# Designing a minibinder against a WYL domain-containing protein

The target is a WYL domain-containing protein from Alphaproteobacteria.

Target sequence: MPSVTFEAFRQAIVSKKQIVCTYHGLIREVCPHTLGYNQAGGEQALVFQFAGQSSKGLPPGGEWRCLDLSQVNSVSARDGQWHTAPNHSLPQTCVARVTAEVSH

Starting binder: MSEEERLERYRRIARRIAKKYKIPVTEEDIEGVAKYMLEYDEDENGNVEFVIADALHRDDYRGYLRKLGLIR

A model of the two together, with the target as the first chain:
Amino acid sequence: MPSVTFEAFRQAIVSKKQIVCTYHGLIREVCPHTLGYNQAGGEQALVFQFAGQSSKGLPPGGEWRCLDLSQVNSVSARDGQWHTAPNHSLPQTCVARVTAEVSH
Amino acid sequence: MSEEERLERYRRIARRIAKKYKIPVTEEDIEGVAKYMLEYDEDENGNVEFVIADALHRDDYRGYLRKLGLIR
Repeated sequence: MPSVTFEAFRQAIVSKKQIVCTYHGLIREVCPHTLGYNQAGGEQALVFQFAGQSSKGLPPGGEWRCLDLSQVNSVSARDGQWHTAPNHSLPQTCVARVTAEVSH
Repeated sequence: MSEEERLERYRRIARRIAKKYKIPVTEEDIEGVAKYMLEYDEDENGNVEFVIADALHRDDYRGYLRKLGLIR
């Protein structure tokens, strides 16, 4: 049975909403792109982090992050501009078994 | 893994990605992308190749790296 976090990310993908969450103790503002499971069956999401904190800093314009959803908490969804990278059509490697993926 | 070992790993991946997608790169480009990853990469989950591929596919990725102070 998928976690509450997994279902929150699924709904955000379907509705193209931003997510604000805590990951590794840092507040992240992300646009979830791909959701599913890794090879070991762990819940993972490819997100584009456009704001918030990062342990090493966030480059201008944001960057892709592959989140282990078991380490994500304090999830809230919100309306806002959708952020992505110009060539997000490249094959992603974060999620092995895709359950949901943002539509264009 | 030491900082130098991480940097060399990023260099190897960047060269592989450039070859795979036929992106013309100099050694300065490879070093710049590797330093970008050393500075900003938080990956624990197997996303490094995708991030490097995305960076190298950006329009004027050299300008972007220069803006970040990672190449001249």

All structures and binding outcomes here are computed predictions, with no measured affinity behind them.

## 1. What comes of changing phenylalanine 50 to lysine and aspartate 54 to glutamate?

In the binder's third helix, Phe50 rests against the target's Leu46, Trp64, Leu90, Pro91 and Gln92, while Asp54 hydrogen-bonds to Trp64. The candidate scores far below the baseline, which is the starting design. The binder shifts, Lys50 touches only Thr93, and Glu54 finds no lasting partner. A charge probably suits this largely nonpolar patch poorly, though either change could contribute.

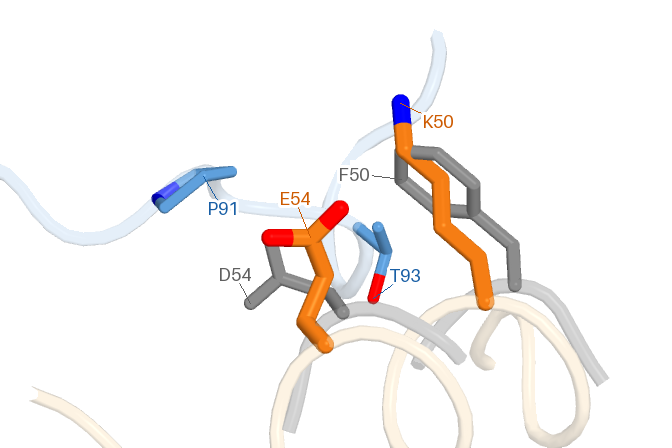
Phenylalanine 50 to lysine and aspartate 54 to glutamate near target Pro91 and Thr93, with the old binder overlaid on the new pose (old side chains gray, new orange, target blue). Dashes in these pictures mark polar contacts in a single prediction; only those that persist from model to model count as bonds in the text.

## 2. How does phenylalanine 50 to glutamine fare alone?

The binder's Phe50 ring spans the target patch around Trp64 and Leu90. Replacing it is predicted to weaken binding greatly. Gln50 keeps only Gln92, suggesting that a polar side chain cannot supply the ring's hydrophobic packing, even when uncharged.

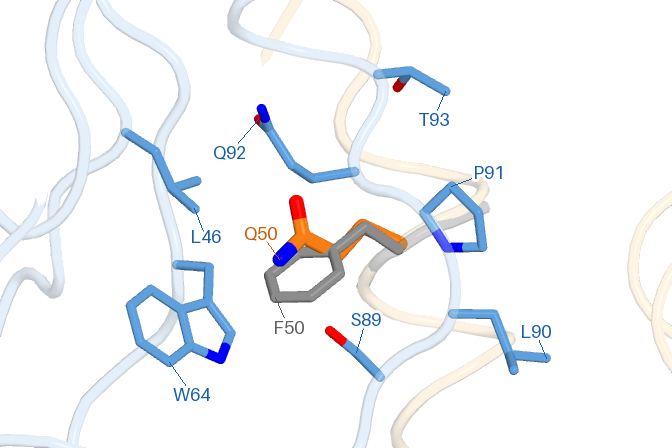
Phenylalanine 50 to glutamine beside target Leu46, Trp64, Leu90, Pro91 and Gln92.

## 3. What about histidine 57 to valine with leucine 68 to lysine?

The binder's His57, in helix three, leans on target Leu90, and Leu68, in helix four, on target Pro60. The modelled interaction gets weaker. Val57 only grazes Asn87 and Leu90, Lys68 has no stable contact, and the binder moves. Lost packing at either site could be responsible.

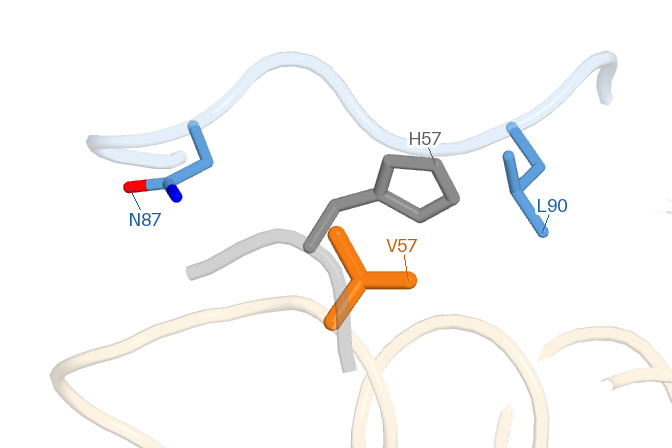
Histidine 57 to valine near target Asn87 and Leu90.

## 4. What follows from glutamate 42 to aspartate, aspartate 43 to glutamate and arginine 58 to lysine?

All three sit in binder loops. Glu42 forms salt bridges with target Arg28 and Arg65 and hydrogen bonds with Ser54 and Ser55. Asp43 brushes Cys66, and Arg58 pairs with Glu63.

This candidate is inferior by the score. Asp42 keeps Arg28 and the serines but loses Arg65, Glu43 reaches both arginines, and Lys58 lets go of Glu63. The shorter reach at 42 may matter, but it is not tested alone.

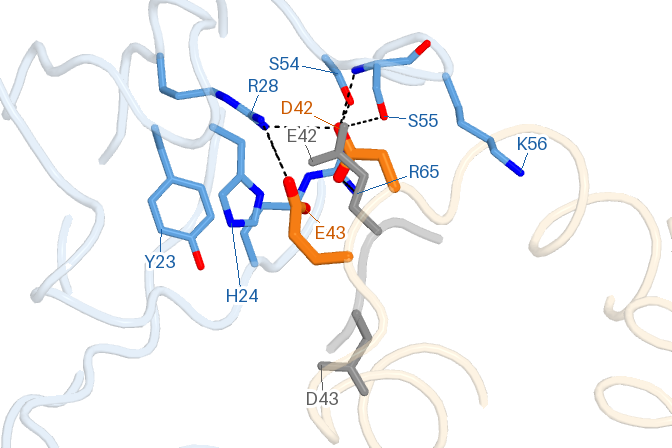
Glutamate 42 to aspartate and aspartate 43 to glutamate near target Arg28, Ser54, Ser55 and Arg65.

## 5. What happens with glutamate 44 to aspartate, valine 51 to methionine and arginine 58 to lysine?

The binder's loop residue Glu44 skims target His24. Val51, in helix three, lies against target Glu63, with which Arg58 forms its salt bridge.

The combination is predicted to boost binding, and all three changes enter the baseline. Asp44 packs against Cys66 and hydrogen-bonds to its backbone, Met51 stays on Glu63, and binder Leu38 gains a backbone bond to Lys56. Lys58 again loses the salt bridge, which therefore looks dispensable. The new hydrogen bonds may help, but no single change can claim the gain.

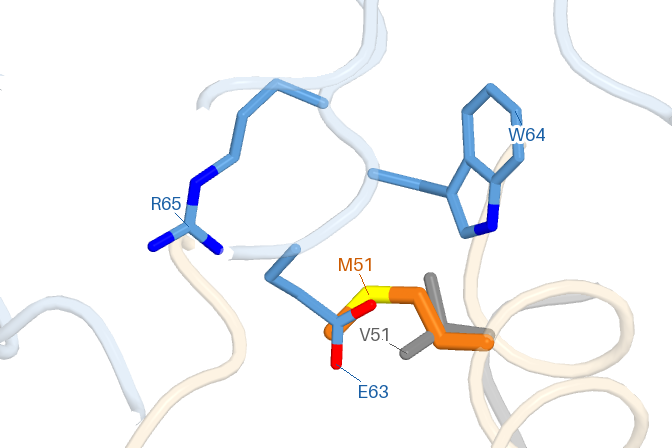
Valine 51 to methionine beside target Glu63, Trp64 and Arg65.

## 6. What does aspartate 44 to tryptophan do?

The binder's Asp44 holds the backbone of target Cys66. Here the modelled interaction gets much weaker. Trp44 lies on Glu63 instead, and binder Tyr40 loses its backbone bond to Arg65. The bulky ring probably rearranges a loop that a small polar residue fits well.

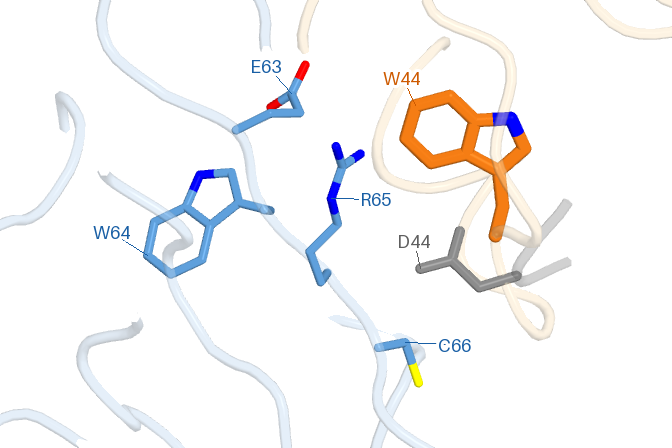
Tryptophan replacing aspartate 44 near target Glu63, Trp64, Arg65 and Cys66.

## 7. Where does tyrosine 40 to glutamate lead?

Tyr40, in the binder's second helix, covers target Gly57, Leu58 and Pro59, and its backbone bonds to Arg65. The candidate scores well below the baseline. Glu40 gains a salt bridge to Arg65 and hydrogen bonds to Ser55 and Lys56, but the ring's packing disappears and the binder shifts. The added polar contacts apparently cannot replace a broad aromatic surface.

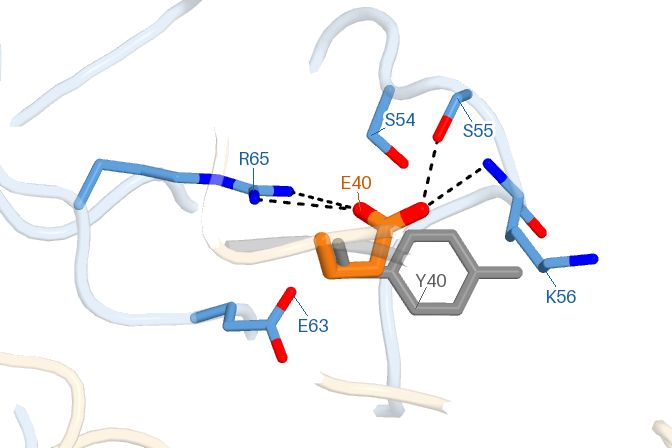
Tyrosine 40 to glutamate near target Ser55, Lys56 and Arg65, with the old binder overlaid on the new pose.

## 8. What of tyrosine 40 to leucine, aspartate 44 to methionine and aspartate 54 to tryptophan?

These binder residues respectively contact the target's Gly57–Pro59 stretch, Cys66 and Trp64. Together the changes are predicted to diminish binding sharply. Trp54 spreads over Glu63, Trp64, Ala85 and Asn87, but Leu40 leaves the Gly57–Pro59 stretch and Met44 lacks the hydrogen bond to Cys66. Those losses plausibly outweigh the added packing, although the effects cannot be separated.

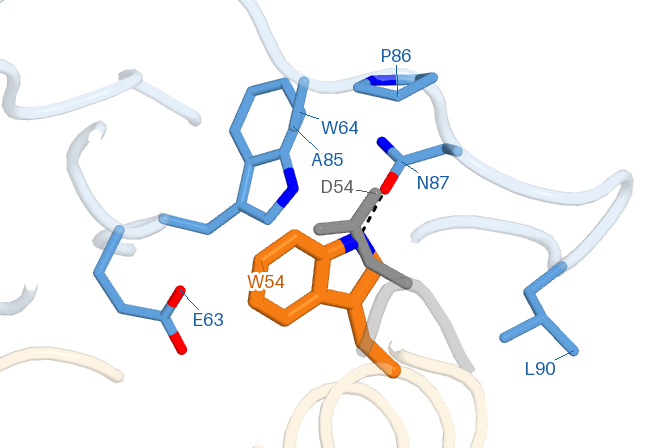
Aspartate 54 to tryptophan near target Glu63, Trp64, Ala85 and Asn87.

## 9. How do tyrosine 36 to phenylalanine, aspartate 43 to glycine and aspartate 44 to glutamate play out?

The binder's Tyr36, in helix two, sits against target Pro59 and Glu63 and hydrogen-bonds to the latter. Asp43 has no regular partner, and Asp44 bonds to Cys66.

By the score, this candidate is far inferior. Phe36, lacking the hydroxyl, hardly meets either partner. Gly43 makes no lasting contact, and Glu44 hydrogen-bonds to His24 instead of Cys66. The lost bonds or a floppier loop could each contribute.

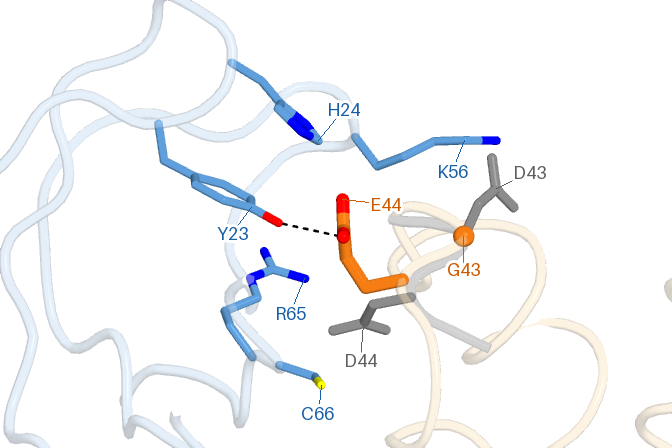
Aspartate 44 to glutamate and aspartate 43 to glycine near target Tyr23, His24 and Cys66.

## 10. What is the effect of aspartate 41 to leucine?

The binder's loop residue Asp41 only brushes target Lys56 and Arg65. The change is predicted to strengthen binding, so Leu41 joins the baseline. Its own contacts are just as faint and do not explain the gain. Elsewhere, binder Asp43 picks up a hydrogen bond to Tyr23, and binder Arg6 no longer sits near the like-charged Lys56, so the benefit may be indirect.

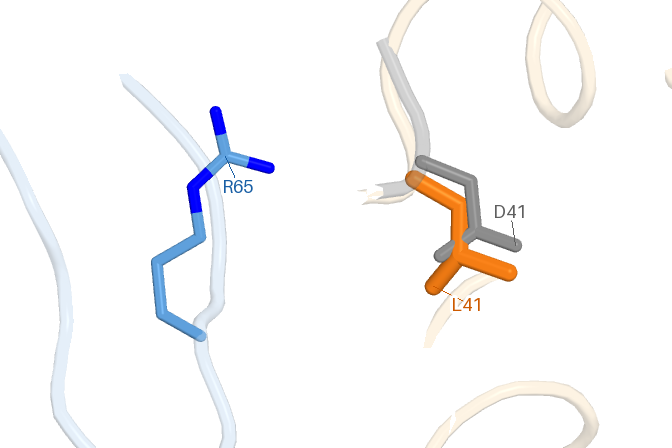
Aspartate 41 to leucine near target Arg65.

## 11. What results from phenylalanine 50 to tyrosine?

The binder's Phe50 still occupies the patch around target Leu46, Trp64 and Leu90. With tyrosine, the candidate scores below the baseline. The ring keeps every partner and adds His88, so lost packing is no explanation. A polar hydroxyl may be costly to bury here.

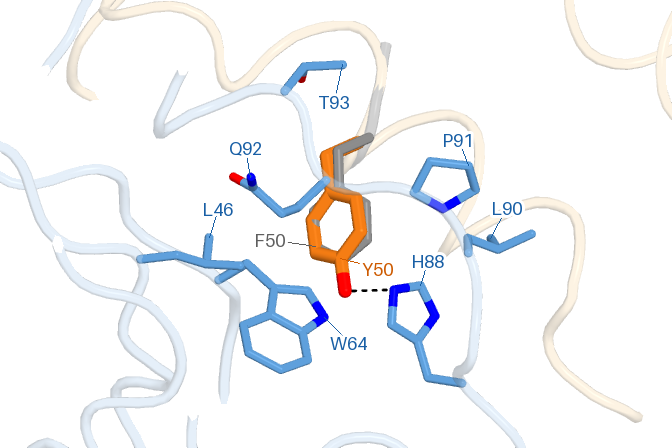
Phenylalanine 50 to tyrosine among target Leu46, Trp64, His88, Leu90 and Pro91.

## 12. And leucine 68 to tyrosine?

The binder's Leu68 rests on target Pro60. The modelled interaction becomes markedly weaker. Tyr68 touches Pro59 and Pro60 and bonds to the Pro60 backbone, but binder Tyr64 loses its own bond to that backbone, and binder Tyr36 loses Pro59. The larger residue seems to displace useful neighbors.

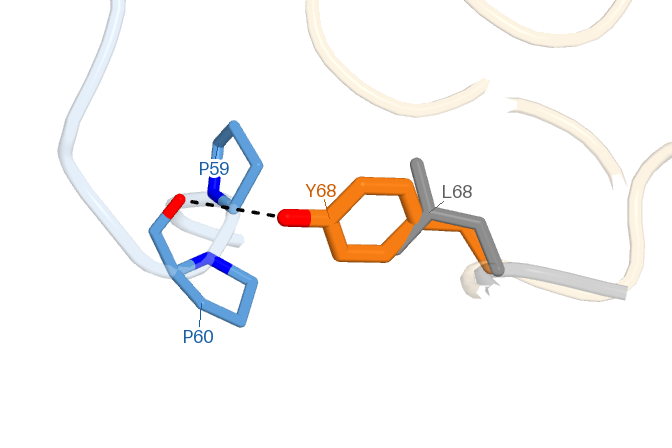
Leucine 68 to tyrosine beside target Pro59 and Pro60.

## 13. What do glutamate 42 to glutamine, asparagine 47 to glycine and glutamate 49 to arginine bring?

The binder's Glu42 bridges target Arg28 and Arg65. In helix three, Asn47 touches Cys66 and Glu49 grazes Thr93. The candidate falls far below the baseline in score, and no reliable bound arrangement emerges. Removing the charge at 42 is a plausible cause, though glycine could also destabilize the helix and the reversed charge at 49 could contribute.

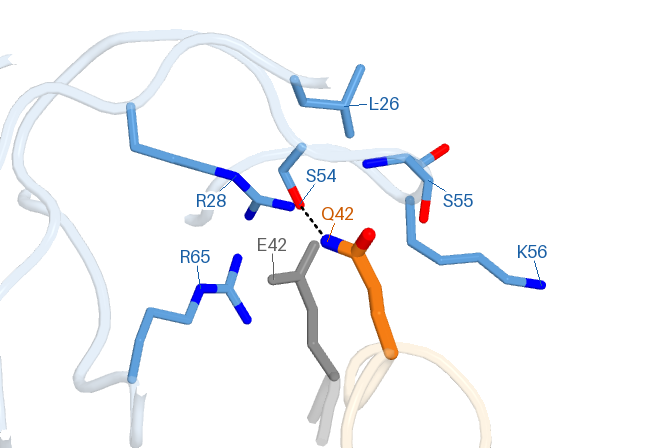
Glutamate 42 to glutamine with target Arg28, Ser54, Ser55 and Arg65.

## 14. How does aspartate 43 to glutamate fare with asparagine 47 to leucine?

The binder's Asp43 now packs against and hydrogen-bonds to target Tyr23, while Asn47 touches only Cys66. This pair is superior by the score and is carried into the baseline. Glu43 preserves the Tyr23 contacts, and Leu47 extends across Trp64, Arg65 and Cys66. Wider nonpolar packing along this target strand is a likely reason, though neither change is tested alone.

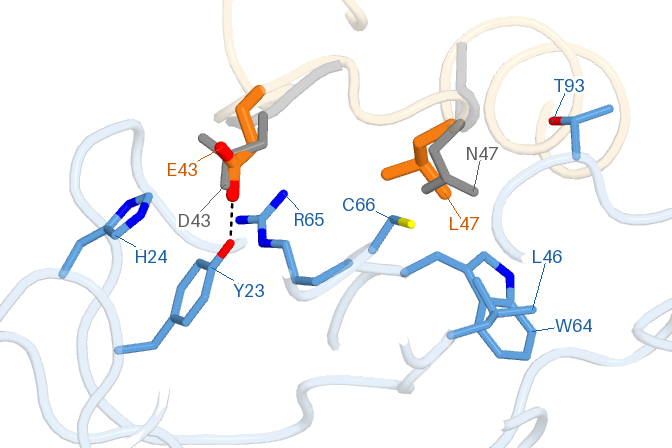
Asparagine 47 to leucine and aspartate 43 to glutamate near target Tyr23, Trp64, Arg65 and Cys66.

## 15. What does leucine 41 to methionine bring about?

The binder's Leu41 lies at the edge of target Lys56 and Arg65. Methionine is predicted to diminish binding. It touches the same pair just as lightly, so the contacts leave the difference unexplained.

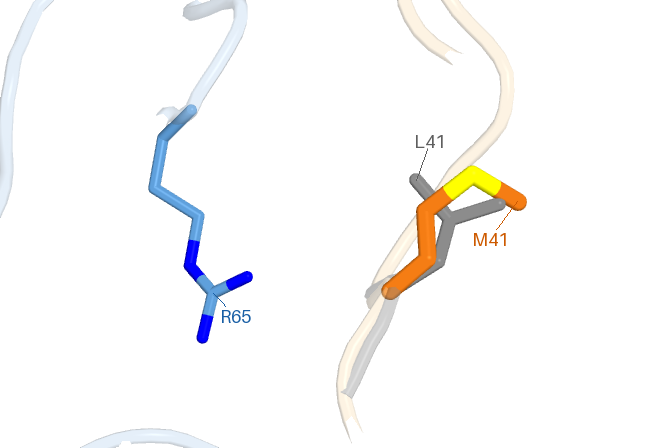
Leucine 41 to methionine near target Arg65.

## 16. What happens on changing glutamate 42 to asparagine?

The binder's Glu42 links target Arg28, Arg65, Ser54 and Ser55 and lies against Lys56. The modelled interaction gets far weaker. Asn42 merely skims Lys56, the binder shifts, and its Tyr36 and Tyr40 lose some packing. Shorter and neutral, asparagine apparently cannot anchor the loop in this positively charged site.

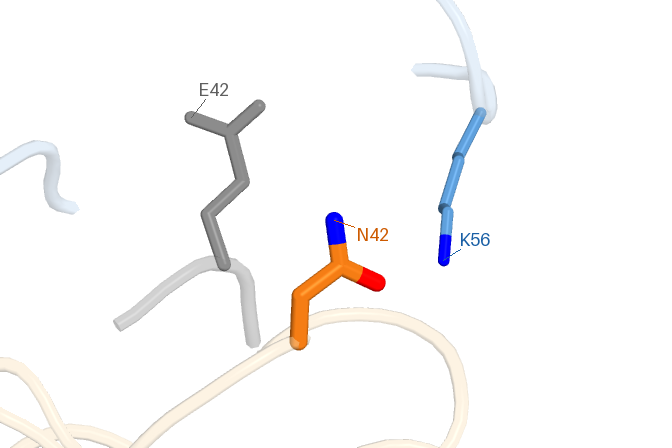
Glutamate 42 to asparagine near target Lys56, with the old binder overlaid on the new pose.

## 17. What about glutamate 42 to alanine with leucine 47 to arginine?

The binder's Glu42 holds the target's arginines and serines, and Leu47 covers Trp64 through Cys66. The pair is predicted to weaken binding severely, and the binder has no dependable placement. Alanine cannot form the salt bridges, and Arg47 may be repelled by target Arg65. Either could be to blame.

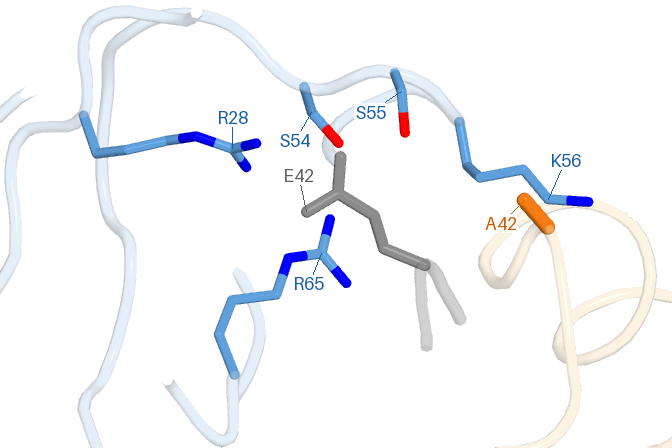
Glutamate 42 to alanine near target Arg28, Ser54, Ser55 and Arg65, with the variant overlaid on the earlier design's pose.

## Which design comes out on top?

Candidate 14 is the best overall, scoring far above the start with a confidently predicted interface. It carries Leu41, Glu43, Asp44, Leu47, Met51 and Lys58.

Final binder: MSEEERLERYRRIARRIAKKYKIPVTEEDIEGVAKYMLEYLEEDNGLVEFMIADALHKDDYRGYLRKLGLIR

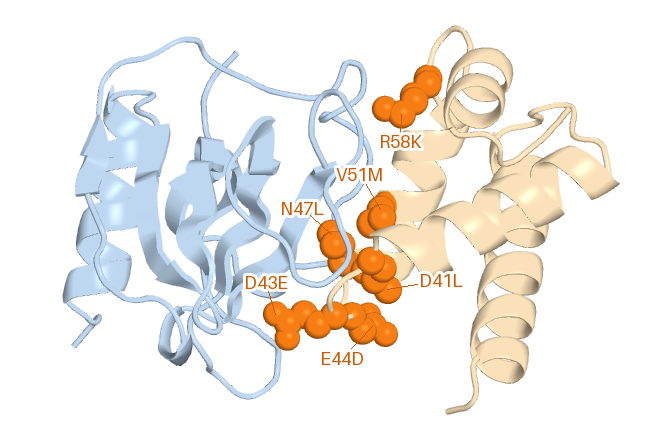
The final complex, with the target pale blue, the binder pale orange and side chains that differ from the start as orange spheres.

## What does this target want from a binder?

The predictions favor three anchors on the binder. Position 42 calls for glutamate, with the charge and reach to engage target Arg28, Arg65, Ser54 and Ser55. Position 50 prefers phenylalanine's nonpolar ring against Leu46, Trp64, Leu90 and Pro91. Position 40 suits tyrosine lying over Gly57–Pro59.

Around these, the models favor a small polar aspartate at 44, leucine at 68 against Pro60, and leucine at 41 for unclear reasons. Support for Tyr36, Glu43, Leu47, Met51, Asp54 and His57 is less direct, since they are changed only in combinations.

The predictions argue against neutralizing position 42, adding polarity at 50, removing the ring at 40, and putting large aromatics at 44 or 68. Extra contacts offer little when they displace those already holding the binder in place.